The target is guanylate kinase from a Hydrogenedentes bacterium.

Target sequence: MKKENLIIIVSAPSGVGKTTVIQYLMKQRDNLALSISATTRAPRHGEKHGVDYYFLSTEEFEEKIRNNEFVEYARVHDDLYGTLYSEIHRHLNSEKDLILELDIQGMRSIKNKFPKAVTIFMLPPSLKEMEFRLKNRGTESEEKIQKRLRRAFEEMKVRSEFDYTIVNYEVEQSAKDLNAIIHAEHLKSSRIEINLE

Starting nanobody, numbered sequentially along its chain: EVQLVESGGGLVQPGGSLRLSCVGSGRIDEFIIMGWYRQAPGQEPEFLARIFSDGETSYADSVKGRFTISRDLAKSTVYLQMDYLKPEDTAVYYCNAMNFSSLSEAWGQGTQVTVSS

All structures and binding effects here are computed, and it would take experiments to confirm them.

Trial 1 puts threonine in place of Ser104, a residue in the binder's CDR3 loop that only grazes target Phe153. Predicted binding is about the same. Threonine makes equally little contact, so its extra methyl group seems to add nothing. The starting nanobody remains the working design, on which each trial builds until a variant improves on it.

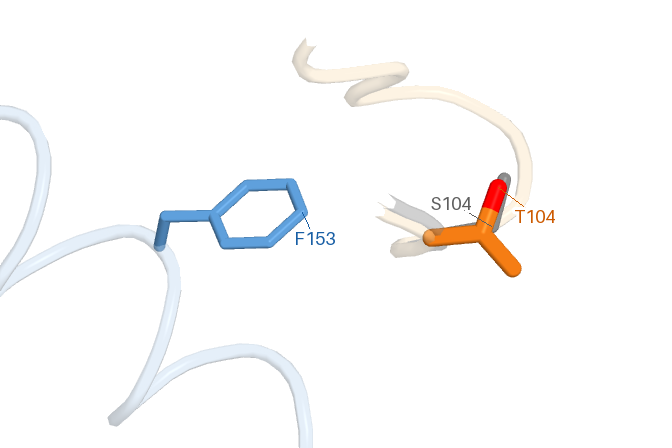
Threonine (orange) in place of binder Ser104 (gray), with target Phe153 (blue). The close-ups each come from a single predicted structure, whose polar contacts are dashed; some don't hold up in repeat predictions, and the text doesn't count them.

Trial 2 puts alanine in place of Asn99 and arginine in place of Ser104, both CDR3 residues at the fringe of target Phe153. The variant is a far poorer predicted binder. It cannot be placed reliably on the target, and the faint original contacts do not explain why.

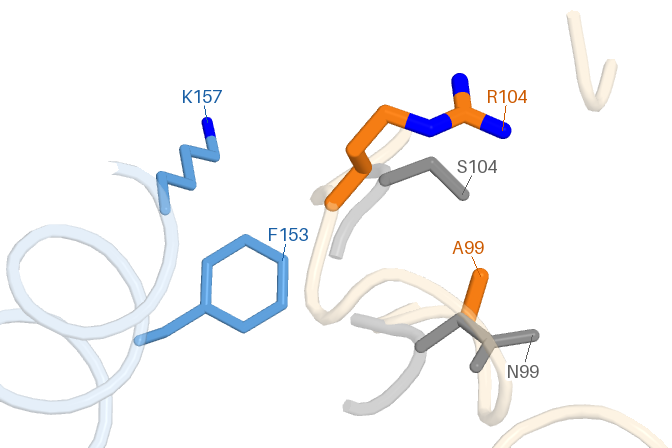
Binder Ala99 and Arg104 overlaid on the earlier pose, with target Phe153 and Lys157.

Trial 3 tests leucine in place of Phe52, whose CDR2 ring rests against target Leu127, Lys128 and Glu131. The result is a comparable predicted binder, and phenylalanine stays. Leucine reaches only Glu131, and binder Tyr37 loses its hydrogen bond to target Arg150, so the missing contacts appear dispensable.

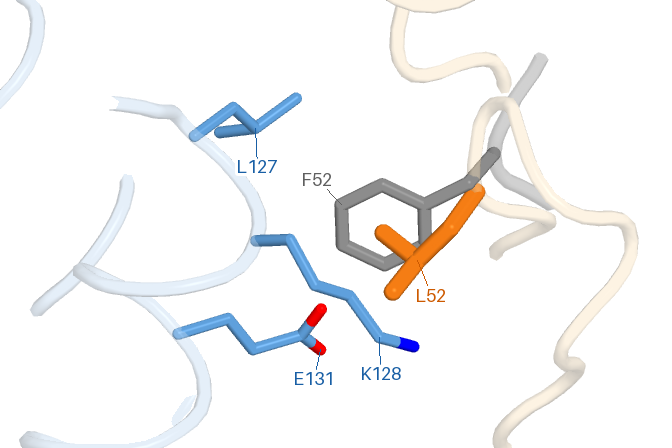
Leucine in place of binder Phe52, with target Leu127, Lys128 and Glu131.

Trial 4 combines threonine in place of Ser58, histidine in place of Phe100 and glutamate in place of Leu103. In CDR2, Ser58 touches target Glu142. In CDR3, Phe100 lies against target Leu127, Met130, Phe153 and Met156, and Leu103 against target Phe153, Met156 and Lys157. This is a much poorer predicted binder, with no dependable binding geometry. Burying polar groups on a largely hydrophobic patch is probably costly, although no single replacement can be blamed.

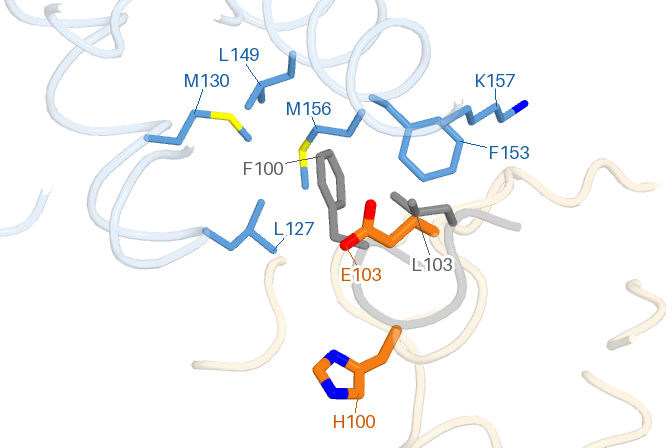
Binder His100 and Glu103 overlaid on the earlier pose, with target Leu127, Met130, Phe153, Met156 and Lys157.

Trial 5 puts leucine in place of Phe31 in CDR1, with arginine in place of Asn96 and aspartate in place of Asn99 in CDR3. The old residues merely brush target Leu127, Arg150 and Phe153, respectively. The combination is a far poorer predicted binder, and its position is uncertain. Repulsion between the new arginine and target Arg150 is possible, as is altered loop shape, but the contacts establish neither.

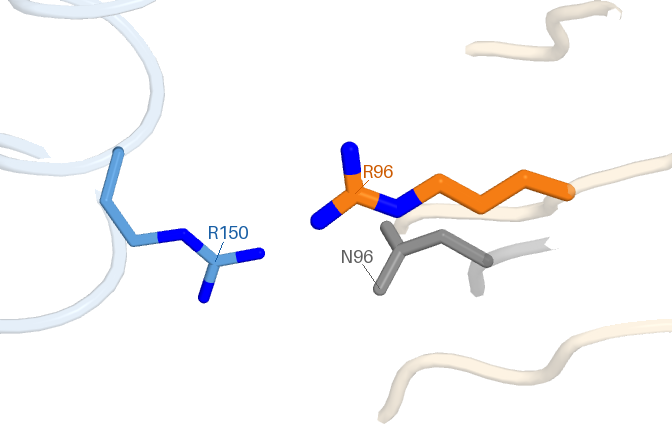
Arginine in place of binder Asn96, with target Arg150.

Trial 6 brings histidine in place of Phe31, methionine in place of Leu103 and threonine in place of Ser104. Leu103 rests on target Phe153, Met156 and Lys157, while the other two skim target Leu127 and Phe153. The variant is a better predicted binder and becomes the working design.

The new side chains keep the same partners, but elsewhere binder Ile33 gains contact with target Glu131, binder Phe52 with target Lys135, and binder Ser53 with target Leu127. Binder Arg50 and Glu56 escape nearby like charges, though the hydrogen bond from binder Tyr37 to target Arg150 is lost. A small resettling of the interface may explain the gain. Threonine alone made no difference earlier, which points toward the other replacements without separating them.

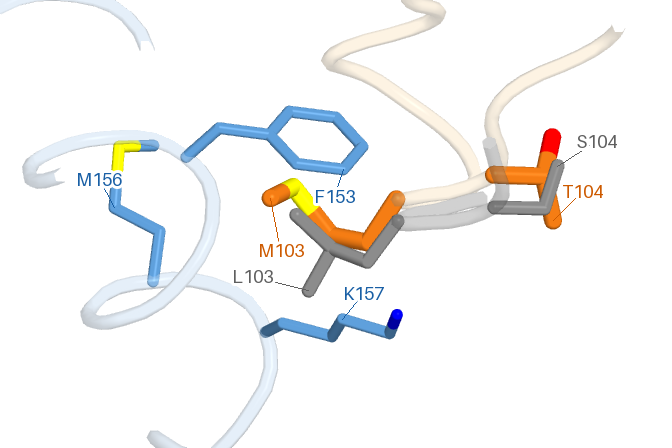
Methionine and threonine in place of binder Leu103 and Ser104, with target Phe153, Met156 and Lys157.

Trial 7 puts aspartate in place of Glu56, a CDR2 residue now forming a salt bridge with target Lys135. Predicted binding is essentially unchanged, and glutamate stays. The shorter acid keeps the bridge, presumably because the flexible lysine can reach either.

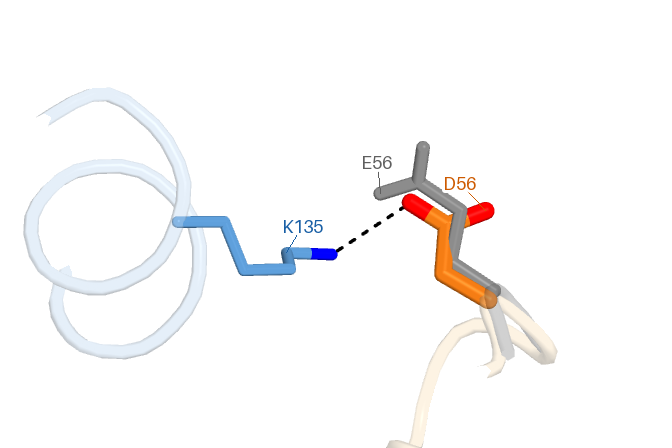
Aspartate in place of binder Glu56, with target Lys135.

Trial 8 tests asparagine in place of Arg50, serine in place of Asp54 and arginine in place of Phe100. In CDR2, Arg50 leans on target Gln146 and Leu149, and Asp54 pairs with target Lys135 while sitting near the like charge of target Glu131. Phe100 covers the target's hydrophobic patch, now including Leu149. The result is a much poorer predicted binder that finds no convincing placement. Forcing a charge onto that patch is a plausible cause, though losing the CDR2 contacts may also matter.

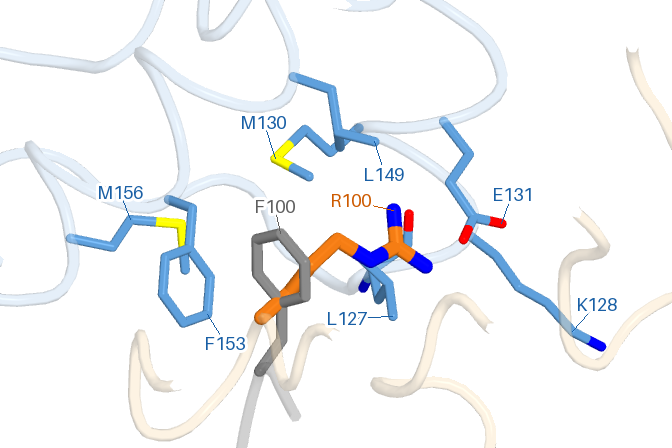
Arginine in place of binder Phe100, overlaid on the earlier pose, with target Leu127, Met130, Leu149, Phe153 and Met156.

Trial 9 puts asparagine in place of Glu30, a CDR1 residue that grazes target Leu127, and tyrosine in place of Phe100 on the hydrophobic patch. This pair gives a far poorer predicted binder. The nanobody shifts: its Tyr100 retains only target Leu127, its Asn30 has no lasting contact, and its Ile33 and Arg50 leave target Leu149. New contacts elsewhere do not compensate. The patch may be unable to accommodate the tyrosine hydroxyl, although that replacement is not tested alone.

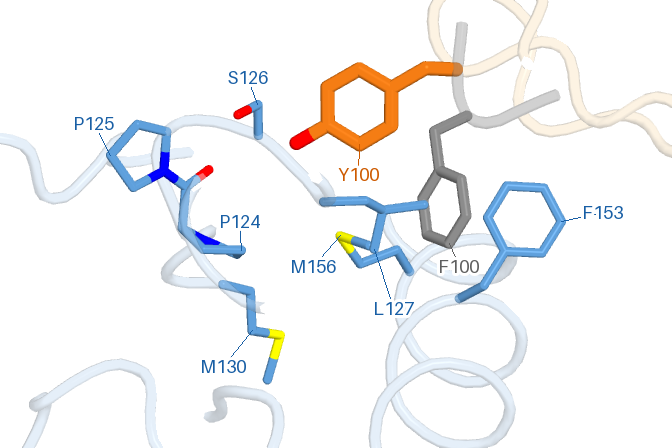
Tyrosine in place of binder Phe100, with target residues including Leu127, Met130, Phe153 and Met156.

Trial 10 combines asparagine in place of Arg50, proline in place of Ser53 and glutamine in place of Glu105. Arg50 contacts target Gln146 and Leu149, while Ser53 touches target Leu127 and hydrogen-bonds to target Glu131 through both backbone and side chain. Glu105, in CDR3, forms a salt bridge with target Arg150 and touches Phe153. The variant is a far poorer predicted binder, without a trustworthy pose. Proline has neither a backbone NH nor a hydroxyl, and glutamine has no charge, so several polar anchors probably disappear together.

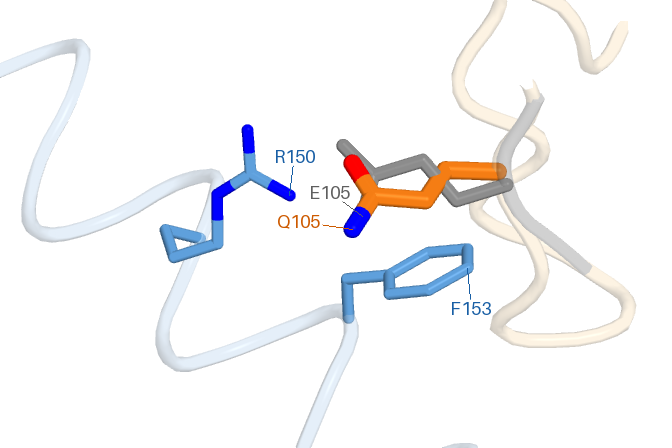
Glutamine in place of binder Glu105, overlaid on the earlier pose, with target Arg150 and Phe153.

Trial 11 puts threonine in place of Asp54, which bridges to target Lys135 close to Glu131, and phenylalanine in place of Tyr59, which hardly reaches target Glu142. This is a better predicted binder, and both replacements enter the working design. Thr54 settles against target Lys128, Phe59 stays peripheral, and binder Ser58 gains a hydrogen bond to target Gln146. Relieving repulsion between the two acids may outweigh the lost salt bridge, but the credit belongs to the pair.

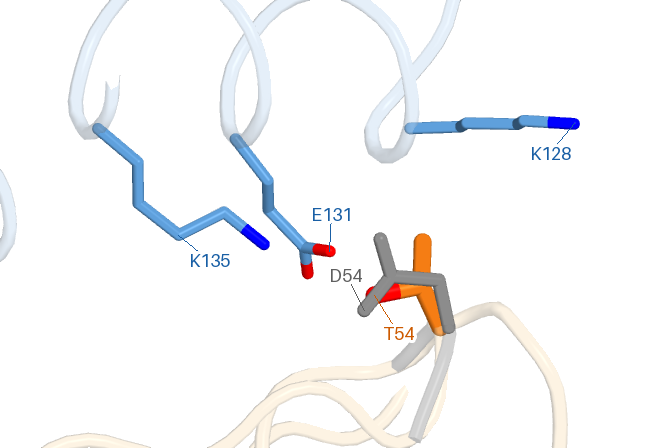
Threonine in place of binder Asp54, with target Lys128, Glu131 and Lys135.

Trial 12 tests lysine in place of Ser53, serine in place of Thr54 and asparagine in place of Thr104. The old residues respectively hydrogen-bond to target Glu131, rest on target Lys128 and brush target Phe153. The outcome is a much poorer predicted binder with no well-defined placement. Although lysine complements glutamate in charge, it may be too bulky for the serine's niche; the other replacements could contribute too.

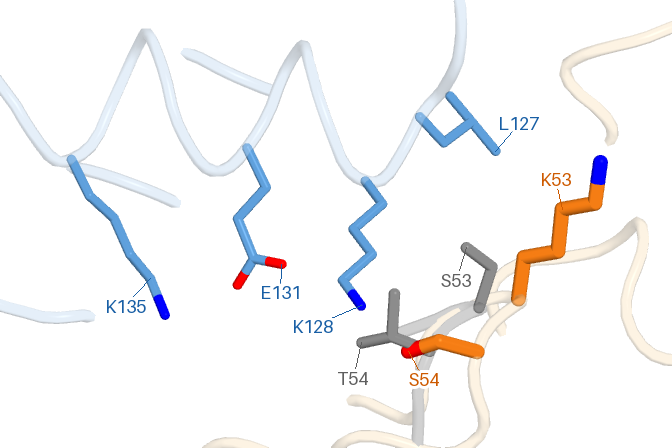
Lysine and serine in place of binder Ser53 and Thr54, with target Leu127, Lys128, Glu131 and Lys135.

Trial 13 brings valine in place of Ile33, tyrosine in place of Arg50 and leucine in place of Phe52. Ile33, in CDR1, touches target Leu127, Glu131 and Leu149. Arg50 hydrogen-bonds to target Gln146 and touches Leu149, and Phe52 meets target Glu131 and Lys135. The variant is a far poorer predicted binder, and no reliable complex emerges. Leucine was tolerated in the starting design, so suspicion falls on the other replacements or their combination.

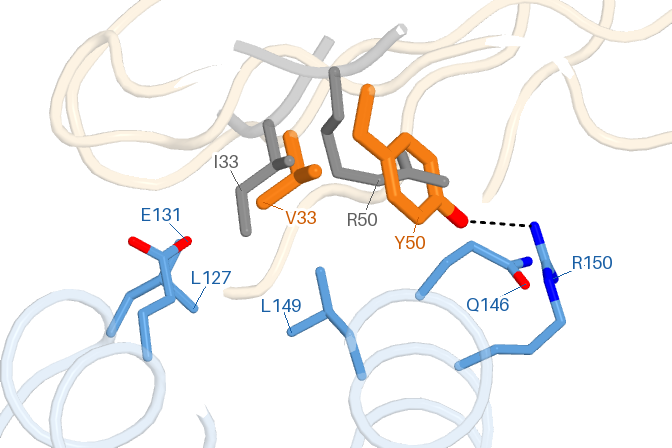
Valine and tyrosine in place of binder Ile33 and Arg50, with target Leu127, Glu131, Gln146, Leu149 and Arg150.

Trial 14 tests only valine in place of Ile33, next to target Leu127, Glu131 and Leu149. It is a similar predicted binder, and isoleucine stays. Valine keeps just the Leu127 contact, suggesting some slack here. By elimination, binder Tyr50 becomes the likeliest cause of the previous result, though individually harmless losses can add up.

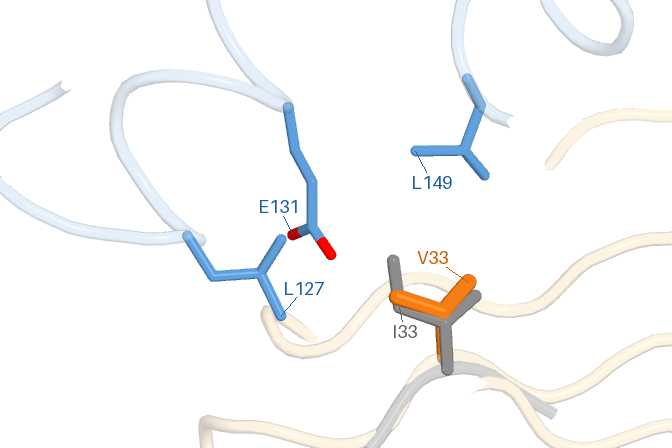
Valine in place of binder Ile33, with target Leu127, Glu131 and Leu149.

Trial 15 combines serine in place of His31, aspartate in place of Ser58 and tyrosine in place of Phe100. His31 skims target Leu127, Ser58 hydrogen-bonds to target Gln146, and Phe100 occupies the hydrophobic patch. This is a much poorer predicted binder whose pose is unresolved. The tyrosine hydroxyl is again suspect, and the new aspartate may repel target Glu142.

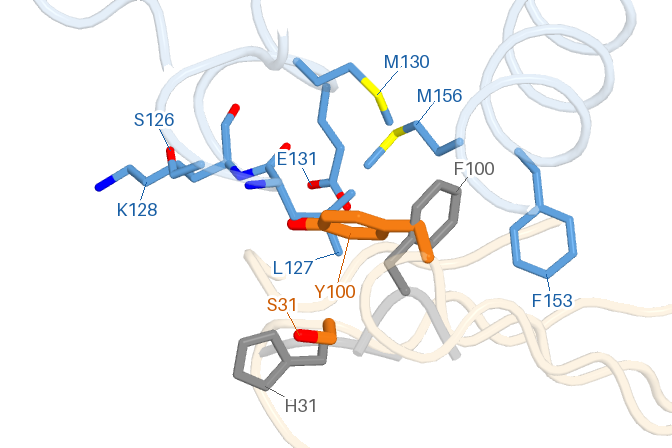
Binder Ser31 and Tyr100 overlaid on the earlier pose, with target Leu127, Met130, Phe153 and Met156.

Trial 16 puts glycine in place of Ser58, the hydrogen-bond partner of target Gln146. The variant is a better predicted binder and becomes the working design. Glycine only grazes target Glu142, but the binder's framework gains contacts: Tyr37 hydrogen-bonds to target Gln146, and Phe47 meets target Glu142 and Glu143. Binder Arg50 loses contact with target Leu149 but also escapes the like charge of target Arg150. Removing a side chain probably lets its neighbours fit more closely.

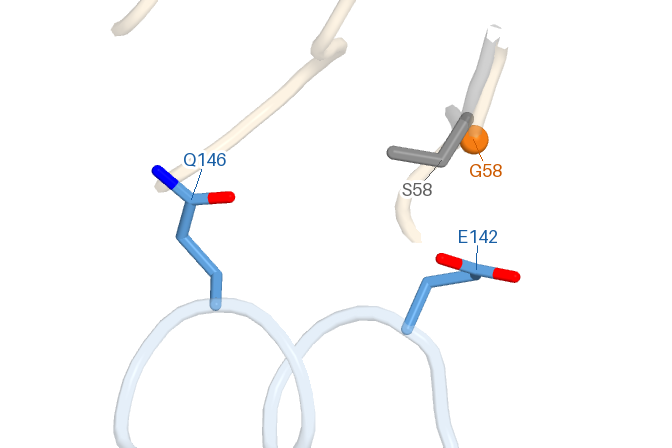
Glycine in place of binder Ser58, with target Glu142 and Gln146.

Trial 17 puts alanine in place of Ser101, a CDR3 residue with no persistent target contact. Predicted binding holds level, and serine stays. Alanine also makes no lasting contact, which likely explains the tolerance.

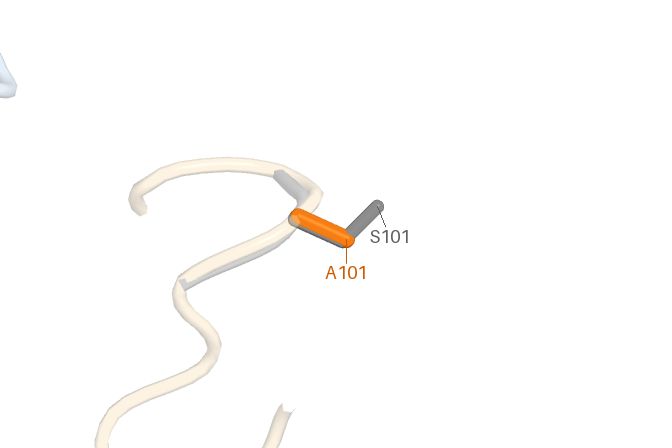
Alanine in place of binder Ser101, with no target residue near enough to draw.

The best design overall comes from trial 16 and carries His31, Thr54, Gly58, Phe59, Met103 and Thr104. It is a far better predicted binder than the start, although its interface is modelled with only moderate confidence.

Final sequence: EVQLVESGGGLVQPGGSLRLSCVGSGRIDEHIIMGWYRQAPGQEPEFLARIFSTGETGFADSVKGRFTISRDLAKSTVYLQMDYLKPEDTAVYYCNAMNFSSMTEAWGQGTQVTVSS

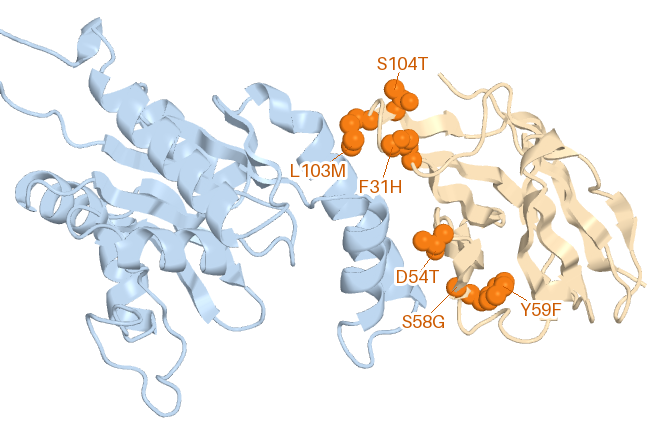
The final complex, with the target pale blue, the binder pale orange and side chains that differ from the start as orange spheres.

The predictions favor a binder that covers the target's helical patch of Leu127, Met130, Leu149, Phe153 and Met156 with nonpolar side chains. Binder Phe100 is central, supported by Met98, Met103 and isoleucine or valine at 33. Around this core, the favored design keeps polar anchors: a small hydrogen-bond donor at 53 for target Glu131, an acid at 105 for target Arg150, and arginine at 50 for target Glu142 and Gln146. Glycine is favored at binder position 58, apparently helping Tyr37 and Phe47 engage, and neutral threonine at 54 is favored together with Phe59.

The predictions argue against polar or charged residues at binder position 100, even tyrosine, and against replacing binder Arg50, Ser53 or the lightly contacting Asn99. Each of these warnings rests on variants with several replacements, so none proves the effect of one residue.